# Nanobody design against a cell wall hydrolase SleB domain-containing protein

Target sequence: MGQDRDVDVLARTLWGEARGEGAAGMVAVGWTIRNRAAKPSWWGRDIVSVCQAPYQFSCWNKSDPNYPYLSGAKQIPAGEYLRAREASLAVISGSQPDPTGGATHYYATTMAKPPAWAAQAKRTATIGRHVFFRDVP

Starting nanobody, numbered sequentially along the chain: EVQLVESGGGQVETGGSLRLSCQASGSTSSIFFMAWFRQRPGKEREFVATILRKKPITTYGSSVKGRFTISRDNAKSTVYLQMNSLKPEDTAVYYCYARYGGRDSWGQGTQVTVSS

Predicted complex (target, then binder):
């Protein structure tokens, strides 16, 4: 029911957002989404609404090259989908614990200038090419 | 390593039922989840259902939800796919899949044919 959609939408979001970060990176991004869902706010109230919140994950923008794969108009290759689904299941089931220290935000380590919100937040982890933060005002 | 042996495929009329089985052997304690995929004529493989080995979590593809049920018998290292209310569109080769320790295995596939 709702679990089917949660697992699938999260898997597609991780594929679109973090497939280049490997299994560890996808689990980390997935946990930020789960952490947001556990603290409903402007970013959403559940896994699906957090993933699809306007302007949060660009892969859900209709103009993004990945959008047809997220919407199901094109098929994600089975192997790639299964790896993203593995990360999604691990996050939703809790079989892999939160590696991000409760983070709700992250930015790429290659970013020339940190986002303004990072100055008032707590840095909790670096995983792959991302720096993770909690307590974002 | 995990090996998968599928059984239960065959021919059935529209509205009928079939039960597929997938028996896993080898390093079965390392399995995180098992799944069914299918490949319909002229189509790419598509997701059908998933079941986790250690938790009561199952998920379904939208085209089969409400008609198909995945289940497991951990003592037999076997996963089942109960397919009810079958339609001609369900005609496909059905593949069992297991994900374990960063690796995967696929079964050989079993043909399901649903006639009018």
């Amino acid at each position: 029911m709702g679990q089917d959609r949660d697992v699938d939408v999260l898997a597609r979001t991780l594929w679109g957002e973090a497939r280049g970060e490997g299994a560890a990176g996808m689990v980390a991004v997935g946990w930020t989404i789960r952490n947001r869902a556990a603290k409903p706010s402007w970013w959403g109230r559940d896994i699906v609404s957090v993933c699809q919140a306007p302007y949060q994950f660009s892969c859900w923008n209709k103009s993004d090259p990945n959008y047809p794969y997220l919407s199901g108009a094109k098929q994600i290759p089975a192997g790639e989908y299964l790896r993203a689904r593995e990360a999604s299941l691990a996050v939703i089931s809790g079989s892999q614990p939160d590696p991000t220290g409760g983070a709700t935000h992250y930015y790429a380590t290659t970013m020339a200038k940190p986002p303004a919100w990072a100055a008032q937040a707590k840095r909790t982890a670096t995983i792959g090419r991302h720096v993770f933060f909690r307590d974002v005002p | 390593e995990v090996q998968l042996v599928e059984s239960g495929g065959g021919q059935v009329e529209t509205g009928g039922s079939l039960r597929l089985s997938c028996q896993a052997s080898g390093s079965t304690s390392s399995i995180f989840f098992m799944a069914w995929f299918r490949q319909r004529p002229g189509k790419e493989r598509e997701f059908v259902a998933t079941i986790l080995r250690k938790k009561p979590i199952t998920t379904y593809g939208s085209s089969v939800k409400g008609r198909f049920t995945i289940s497991r018998d951990n003592a037999k290292s076997t996963v089942y796919l109960q397919m009810n209310s079958l339609k001609p569109e369900d005609t496909a080769v059905y593949y069992c899949y297991a994900r374990y320790g960063g690796r995967d295995s696929w079964g050989q596939g079993t043909q399901v044919t649903v006639s009018s």

All structures and changes in binding described here are computational predictions, and none has been confirmed by measurement.

## Around target Glu86

Step 1. If R99S is applied to the starting binder, predicted binding falls sharply. Binder Arg99, in CDR3, packs against target Glu86 and forms a salt bridge with it. Serine is short and uncharged, and the variant has no reliable pose, which suggests that the charge pair helps anchor the complex. The starting design remains the parent.

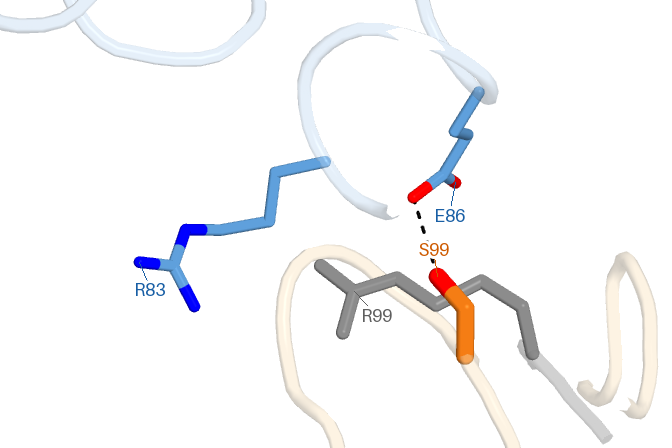
R99S beside target Arg83 and Glu86, with the old side chain in gray, the new one in orange and target residues in blue. Only one of the repeated predictions is pictured each time, with dashes for its possible hydrogen bonds; the discussion ignores those that don't recur across predictions.

Step 2. The F33D variant is built from the parent and is predicted to be a much weaker binder. Phe33, in CDR1, lies against target Leu82, Glu86 and Leu89. With aspartate, the binder can no longer be placed with confidence. The mutation probably costs twice, uncovering two leucines and bringing a negative charge close to Glu86.

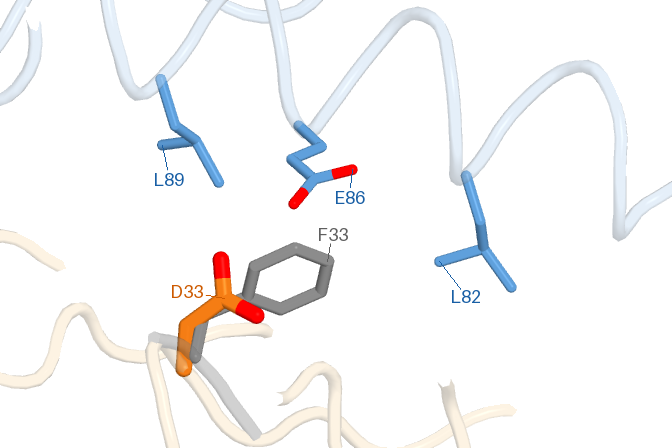
F33D laid onto the parent's pose, with target Leu82, Glu86 and Leu89.

Step 3. With F32Q/Y97F/R99Q, the predicted interaction is undermined. In the parent, Phe32 of CDR1 covers target Glu86, Leu89 and Ala90, Tyr97 of CDR3 touches target Leu82, and Arg99 supplies the salt bridge. The variant's pose is uncertain. Losing a ring and a positive charge could both matter, but the three mutations cannot be separated here.

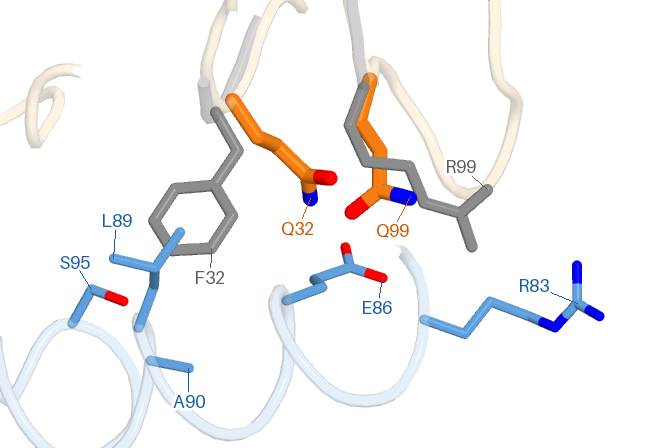
R99Q and F32Q laid onto the parent's pose, near target Glu86, Leu89 and Ala90.

## Nonpolar contacts across the CDRs

Step 4. Swapping in I57F is expected to make the nanobody a stronger binder. Ile57, in CDR2, touches only target Ser93. Phenylalanine keeps that contact and adds Gln3, Val7, Leu89 and Ile92, spanning the target's N-terminal helix and the helix that carries Leu89. The larger ring likely buries nonpolar surface that isoleucine cannot reach. This variant becomes the parent.

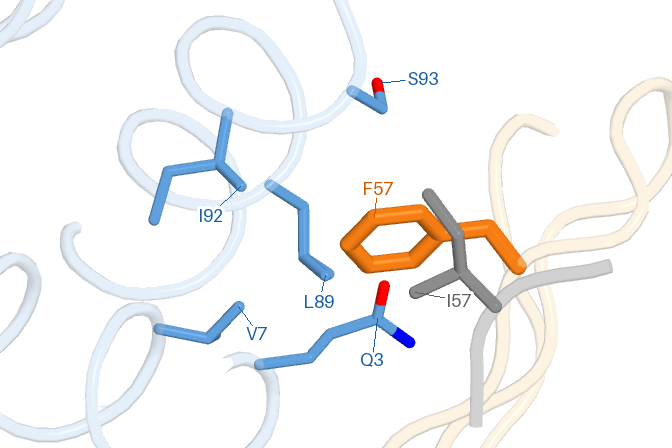
I57F among target Gln3, Val7, Leu89, Ile92 and Ser93.

Step 5. If Y97L is applied, predicted binding stays about flat. Leucine packs against target Leu82 just as tyrosine does, so this contact does not appear to require an aromatic ring. The parent keeps Tyr97.

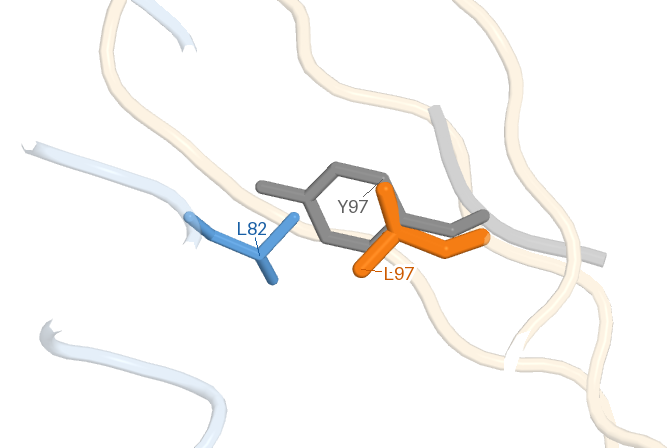
Y97L next to target Leu82.

Step 6. The F32R variant comes out as a far weaker binder in the prediction. In the current parent, Phe32 rests on target Glu86, Leu89, Ala90 and Ser95. Arginine trades this packing for a salt bridge to Glu86, while binder Lys55 picks up Ser95. An exposed charge pair seems to be poor compensation for the nonpolar surface the ring covered, and the mutation is dropped.

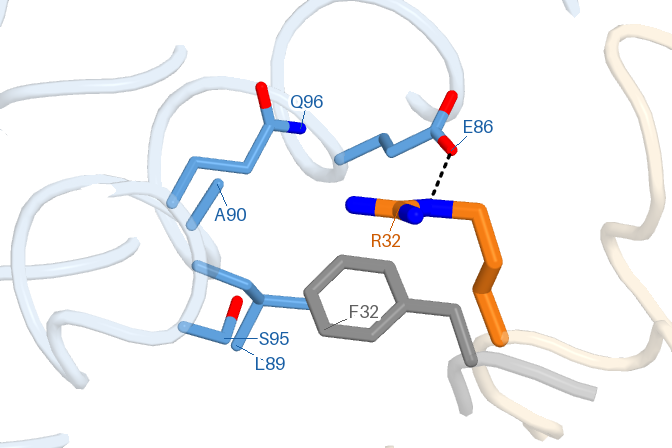
F32R with target Glu86, Leu89, Ala90 and Ser95.

Step 7. Due to F32N, the modelled interaction is badly undermined. Asparagine makes a hydrogen bond to target Glu86 but gives up the ring's packing. Elsewhere, binder Arg99 gains contact with target Arg83, and binder Trp106 with target Ala78, yet these do not offset the loss. Two different polar partners for Glu86 now point to packing as the main job of position 32.

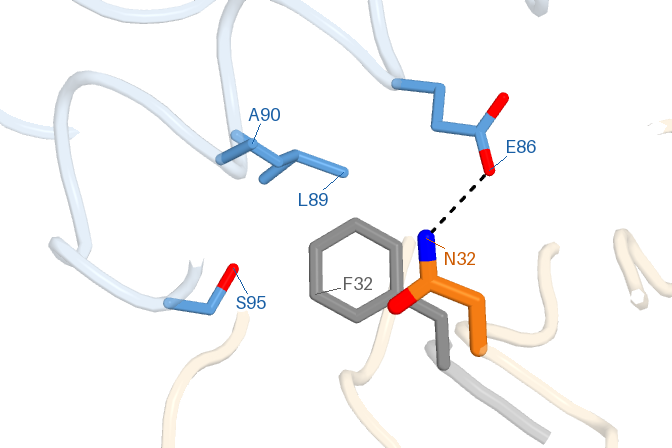
F32N with target Glu86, Leu89, Ala90 and Ser95.

## Facing target Arg85 and Leu82

Step 8. Swapping in T59H is predicted to leave a much weaker binder. Thr59, in CDR2, sits against target Asp4 and Val7 and hydrogen bonds to target Arg85. No dependable pose emerges with histidine. Its ring may be too large for the space, or unable to reproduce the geometry of the hydroxyl's bond.

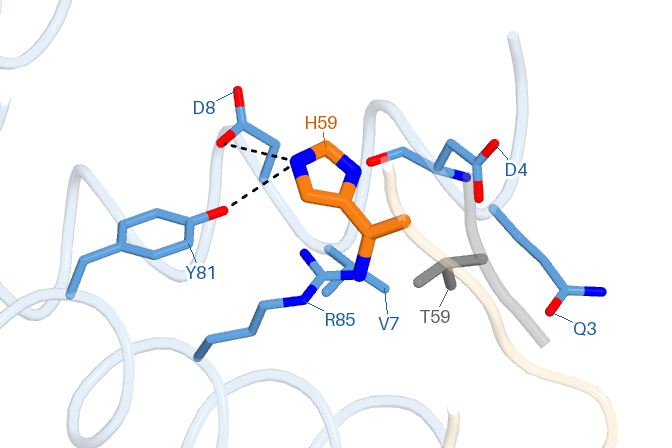
T59H near target Asp4, Val7 and Arg85.

Step 9. If Y97W is applied, computed binding goes down. Tryptophan still touches target Leu82, and binder Lys55 and Trp106 gain contacts with target Ser95 and Ala78, respectively. However, binder Phe32 loses target Leu89. The bulkier ring may shift the binder enough to loosen its CDR1 packing.

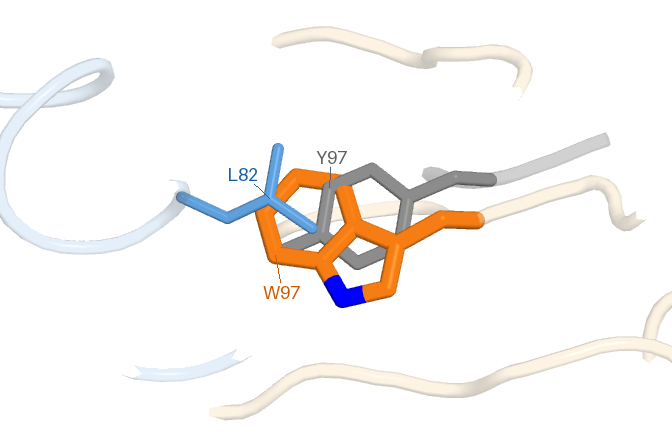
Y97W next to target Leu82.

Step 10. Built from the same parent, the F32L/Y97F/R99E variant is predicted to bind far more weakly. It shrinks the side chain over target Leu89 and Ala90, removes the hydroxyl at position 97, and turns the salt-bridge partner of target Glu86 into another acid. Its pose is unresolved. Charge repulsion is a plausible cause, though no single mutation can be assigned the loss.

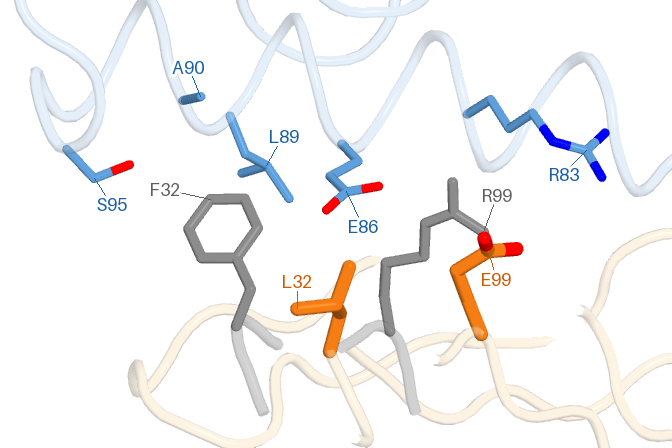
F32L and R99E near target Glu86, Leu89 and Ala90.

Step 11. With Y97F alone, the predicted interaction is weakened. Phenylalanine retains the contact with target Leu82, so the contacts do not explain the drop. Nor is the missing hydroxyl a sufficient explanation, since leucine also lacks it and is tolerated. Tyr97 stays in the parent.

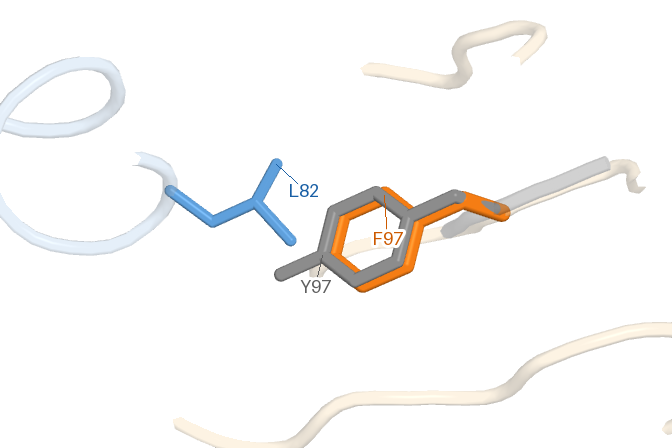
Y97F next to target Leu82.

## Along target Leu89

Step 12. Swapping in F32M/T50Y/T58Y is expected to give a far weaker binder. Besides replacing the Phe32 ring, it alters two CDR2 residues: Thr50, which hydrogen bonds to target Arg85 and touches Leu89, and Thr58, whose backbone bonds to target Gln3. The variant has no trustworthy pose. Two tyrosines could crowd the interface, but their effect is entangled with that of the methionine.

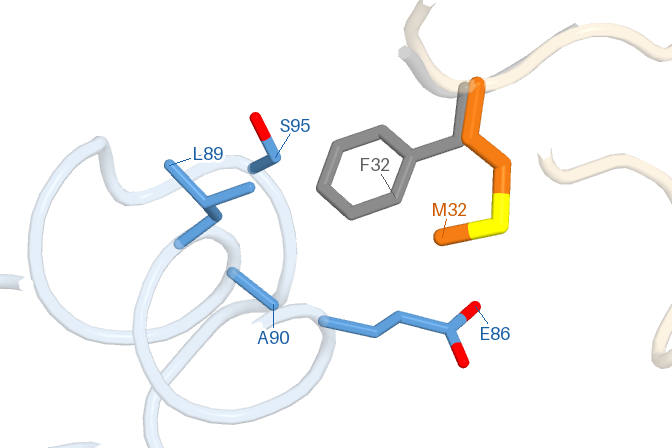
F32M laid onto the parent's pose, with target Glu86, Leu89, Ala90 and Ser95.

Step 13. If L52R is applied, predicted binding drops steeply. Leu52, in CDR2, packs against target Leu89, and with arginine the model cannot settle on a placement. A long, charged side chain probably suits this nonpolar spot poorly, much as it does at position 32.

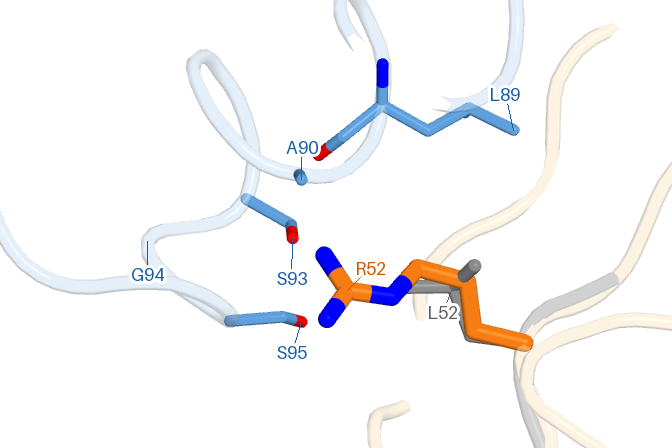
L52R laid onto the parent's pose, near target Leu89, Ala90 and Ser93.

Step 14. The T50N variant is predicted to be a stronger binder than its parent. Both threonine and asparagine hydrogen bond to target Arg85 and touch target Leu89. The amide may meet the arginine at a better angle, but the contacts themselves show no difference. T50N joins I57F in the new parent.

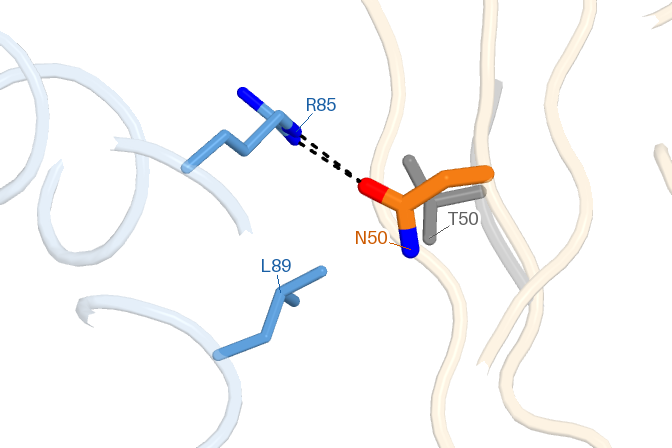
T50N with target Arg85 and Leu89.

## CDR2 and the margins of CDR3

Step 15. With G101N, the computed interaction is essentially undisturbed. Neither glycine nor asparagine at this CDR3 position makes a lasting contact with the target, which fits the neutral result. The parent keeps Gly101.

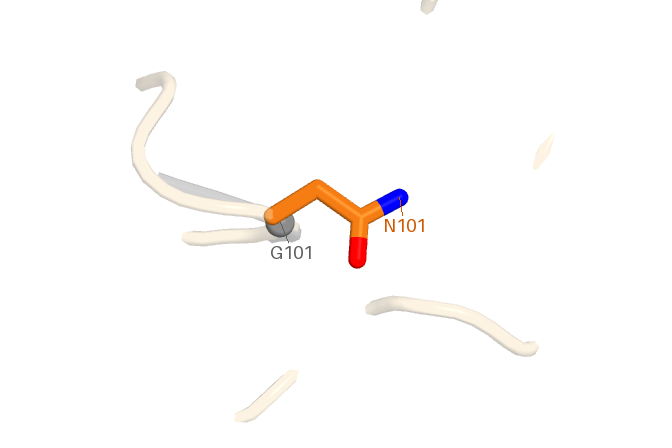
G101N, with no target residue close enough to be drawn.

Step 16. Swapping in F57I is predicted to leave a weaker binder. Isoleucine retains target Ser93 but loses Gln3, Val7, Leu89 and Ile92, and binder Asn50 also loses its contact with Leu89. This reversal of step 4 supports the value of the ring in a second background, and Phe57 stays.

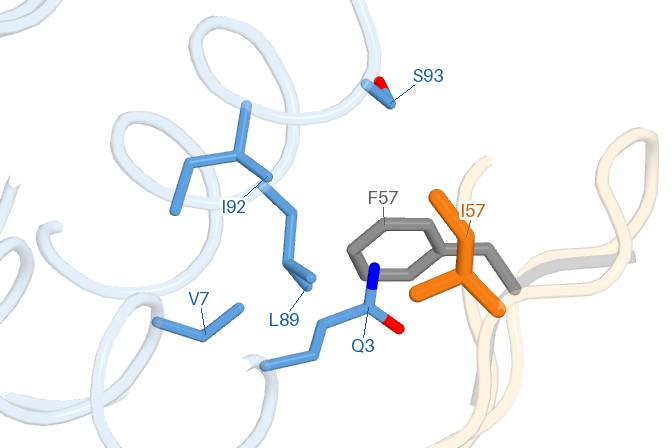
F57I among target Gln3, Val7, Leu89, Ile92 and Ser93.

Step 17. If R53W/Y97L/D104S is applied, predicted binding goes up. Position 53, in CDR2, has no persistent target contact as either arginine or tryptophan. Leu97 keeps the contact with target Leu82, and Ser104 in CDR3 just grazes that residue, where Asp104 had no stable contact. Binder Glu44 loses its contact with target Gln75.

These small shifts do not account for the gain. Y97L was neutral in an earlier parent, but the other two mutations are untested alone, so the credit belongs to the set. All three are carried forward.

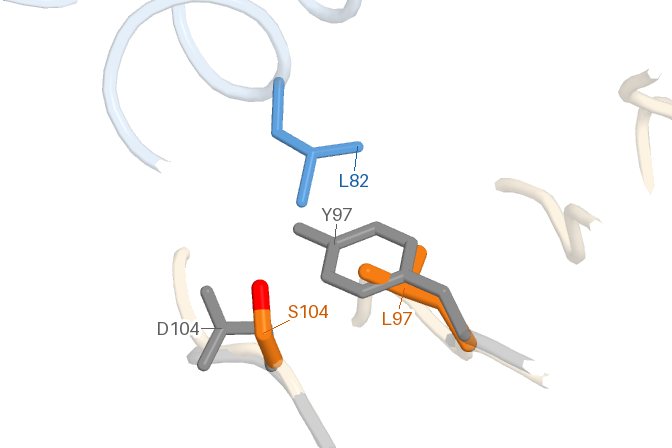
Y97L and D104S beside target Leu82.

Step 18. The N50T/L97Y/G101N variant, built from this new parent, is predicted to be a much weaker binder. Thr50 still bonds to target Arg85 and touches Leu89, Tyr97 still meets target Leu82, and Asn101 stays clear of the target. Undoing T50N is consistent with a loss, but the unchanged contacts do not explain its size, and the mutations may interact. None is kept.

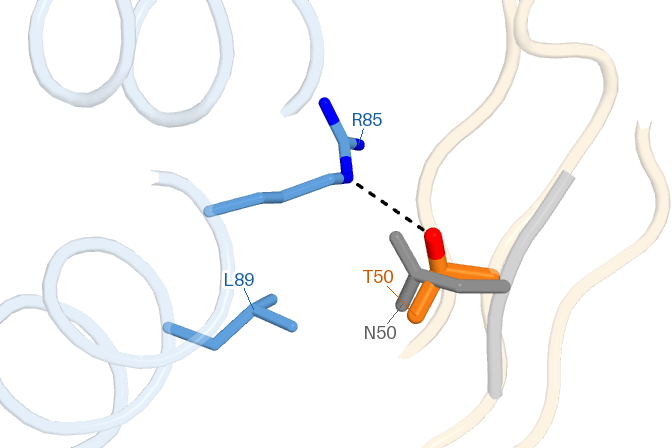
N50T with target Arg85 and Leu89.

## The complex as a whole

The best design is the one from step 17, carrying T50N/R53W/I57F/Y97L/D104S. It is predicted to bind far better than the starting nanobody, and its interface is modelled with confidence.

Final sequence: EVQLVESGGGQVETGGSLRLSCQASGSTSSIFFMAWFRQRPGKEREFVANILWKKPFTTYGSSVKGRFTISRDNAKSTVYLQMNSLKPEDTAVYYCLARYGGRSSWGQGTQVTVSS

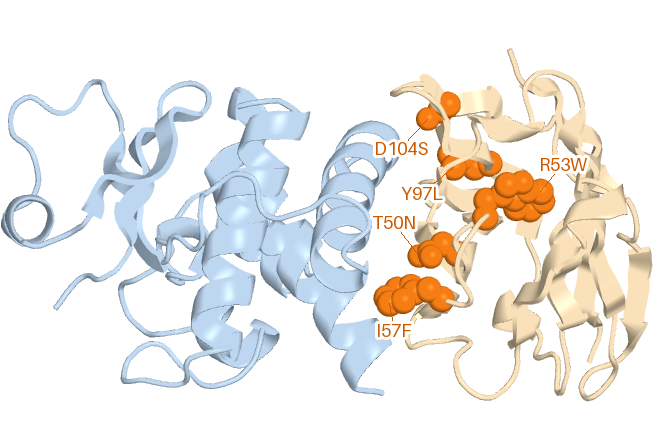
The final complex, with the target in pale blue, the binder in pale orange and the side chains that differ from the start as orange spheres.

## What the target wants

The predictions favor nonpolar cover over the helix bearing target Leu82 and Leu89. Binder Phe32, Phe33 and Leu52 converge on Leu89, and a phenylalanine at 57 extends that cover to target Val7 and Ile92. Target Leu82 is met by binder Phe33, framework Phe37 and position 97, where leucine or tyrosine is preferred to phenylalanine or tryptophan.

Around this core, the models favor a positive Arg99 opposite target Glu86, and small polar side chains opposite target Arg85: threonine at 59, and asparagine over threonine at 50. The final model also has framework Phe47 against target Tyr81 and Arg85, a salt bridge from binder Lys65 to target Asp4, and a hydrogen bond from binder Lys55 to the backbone of target Ser93, though these residues are never varied. Trp53 and Ser104 are supported only as a set with Leu97.

The predictions argue against charged residues at binder positions 32, 33 and 52, histidine at 59, and loss of the arginine at 99. They also disfavor trading the Phe32 ring for a polar side chain, even one that gains a hydrogen bond or salt bridge.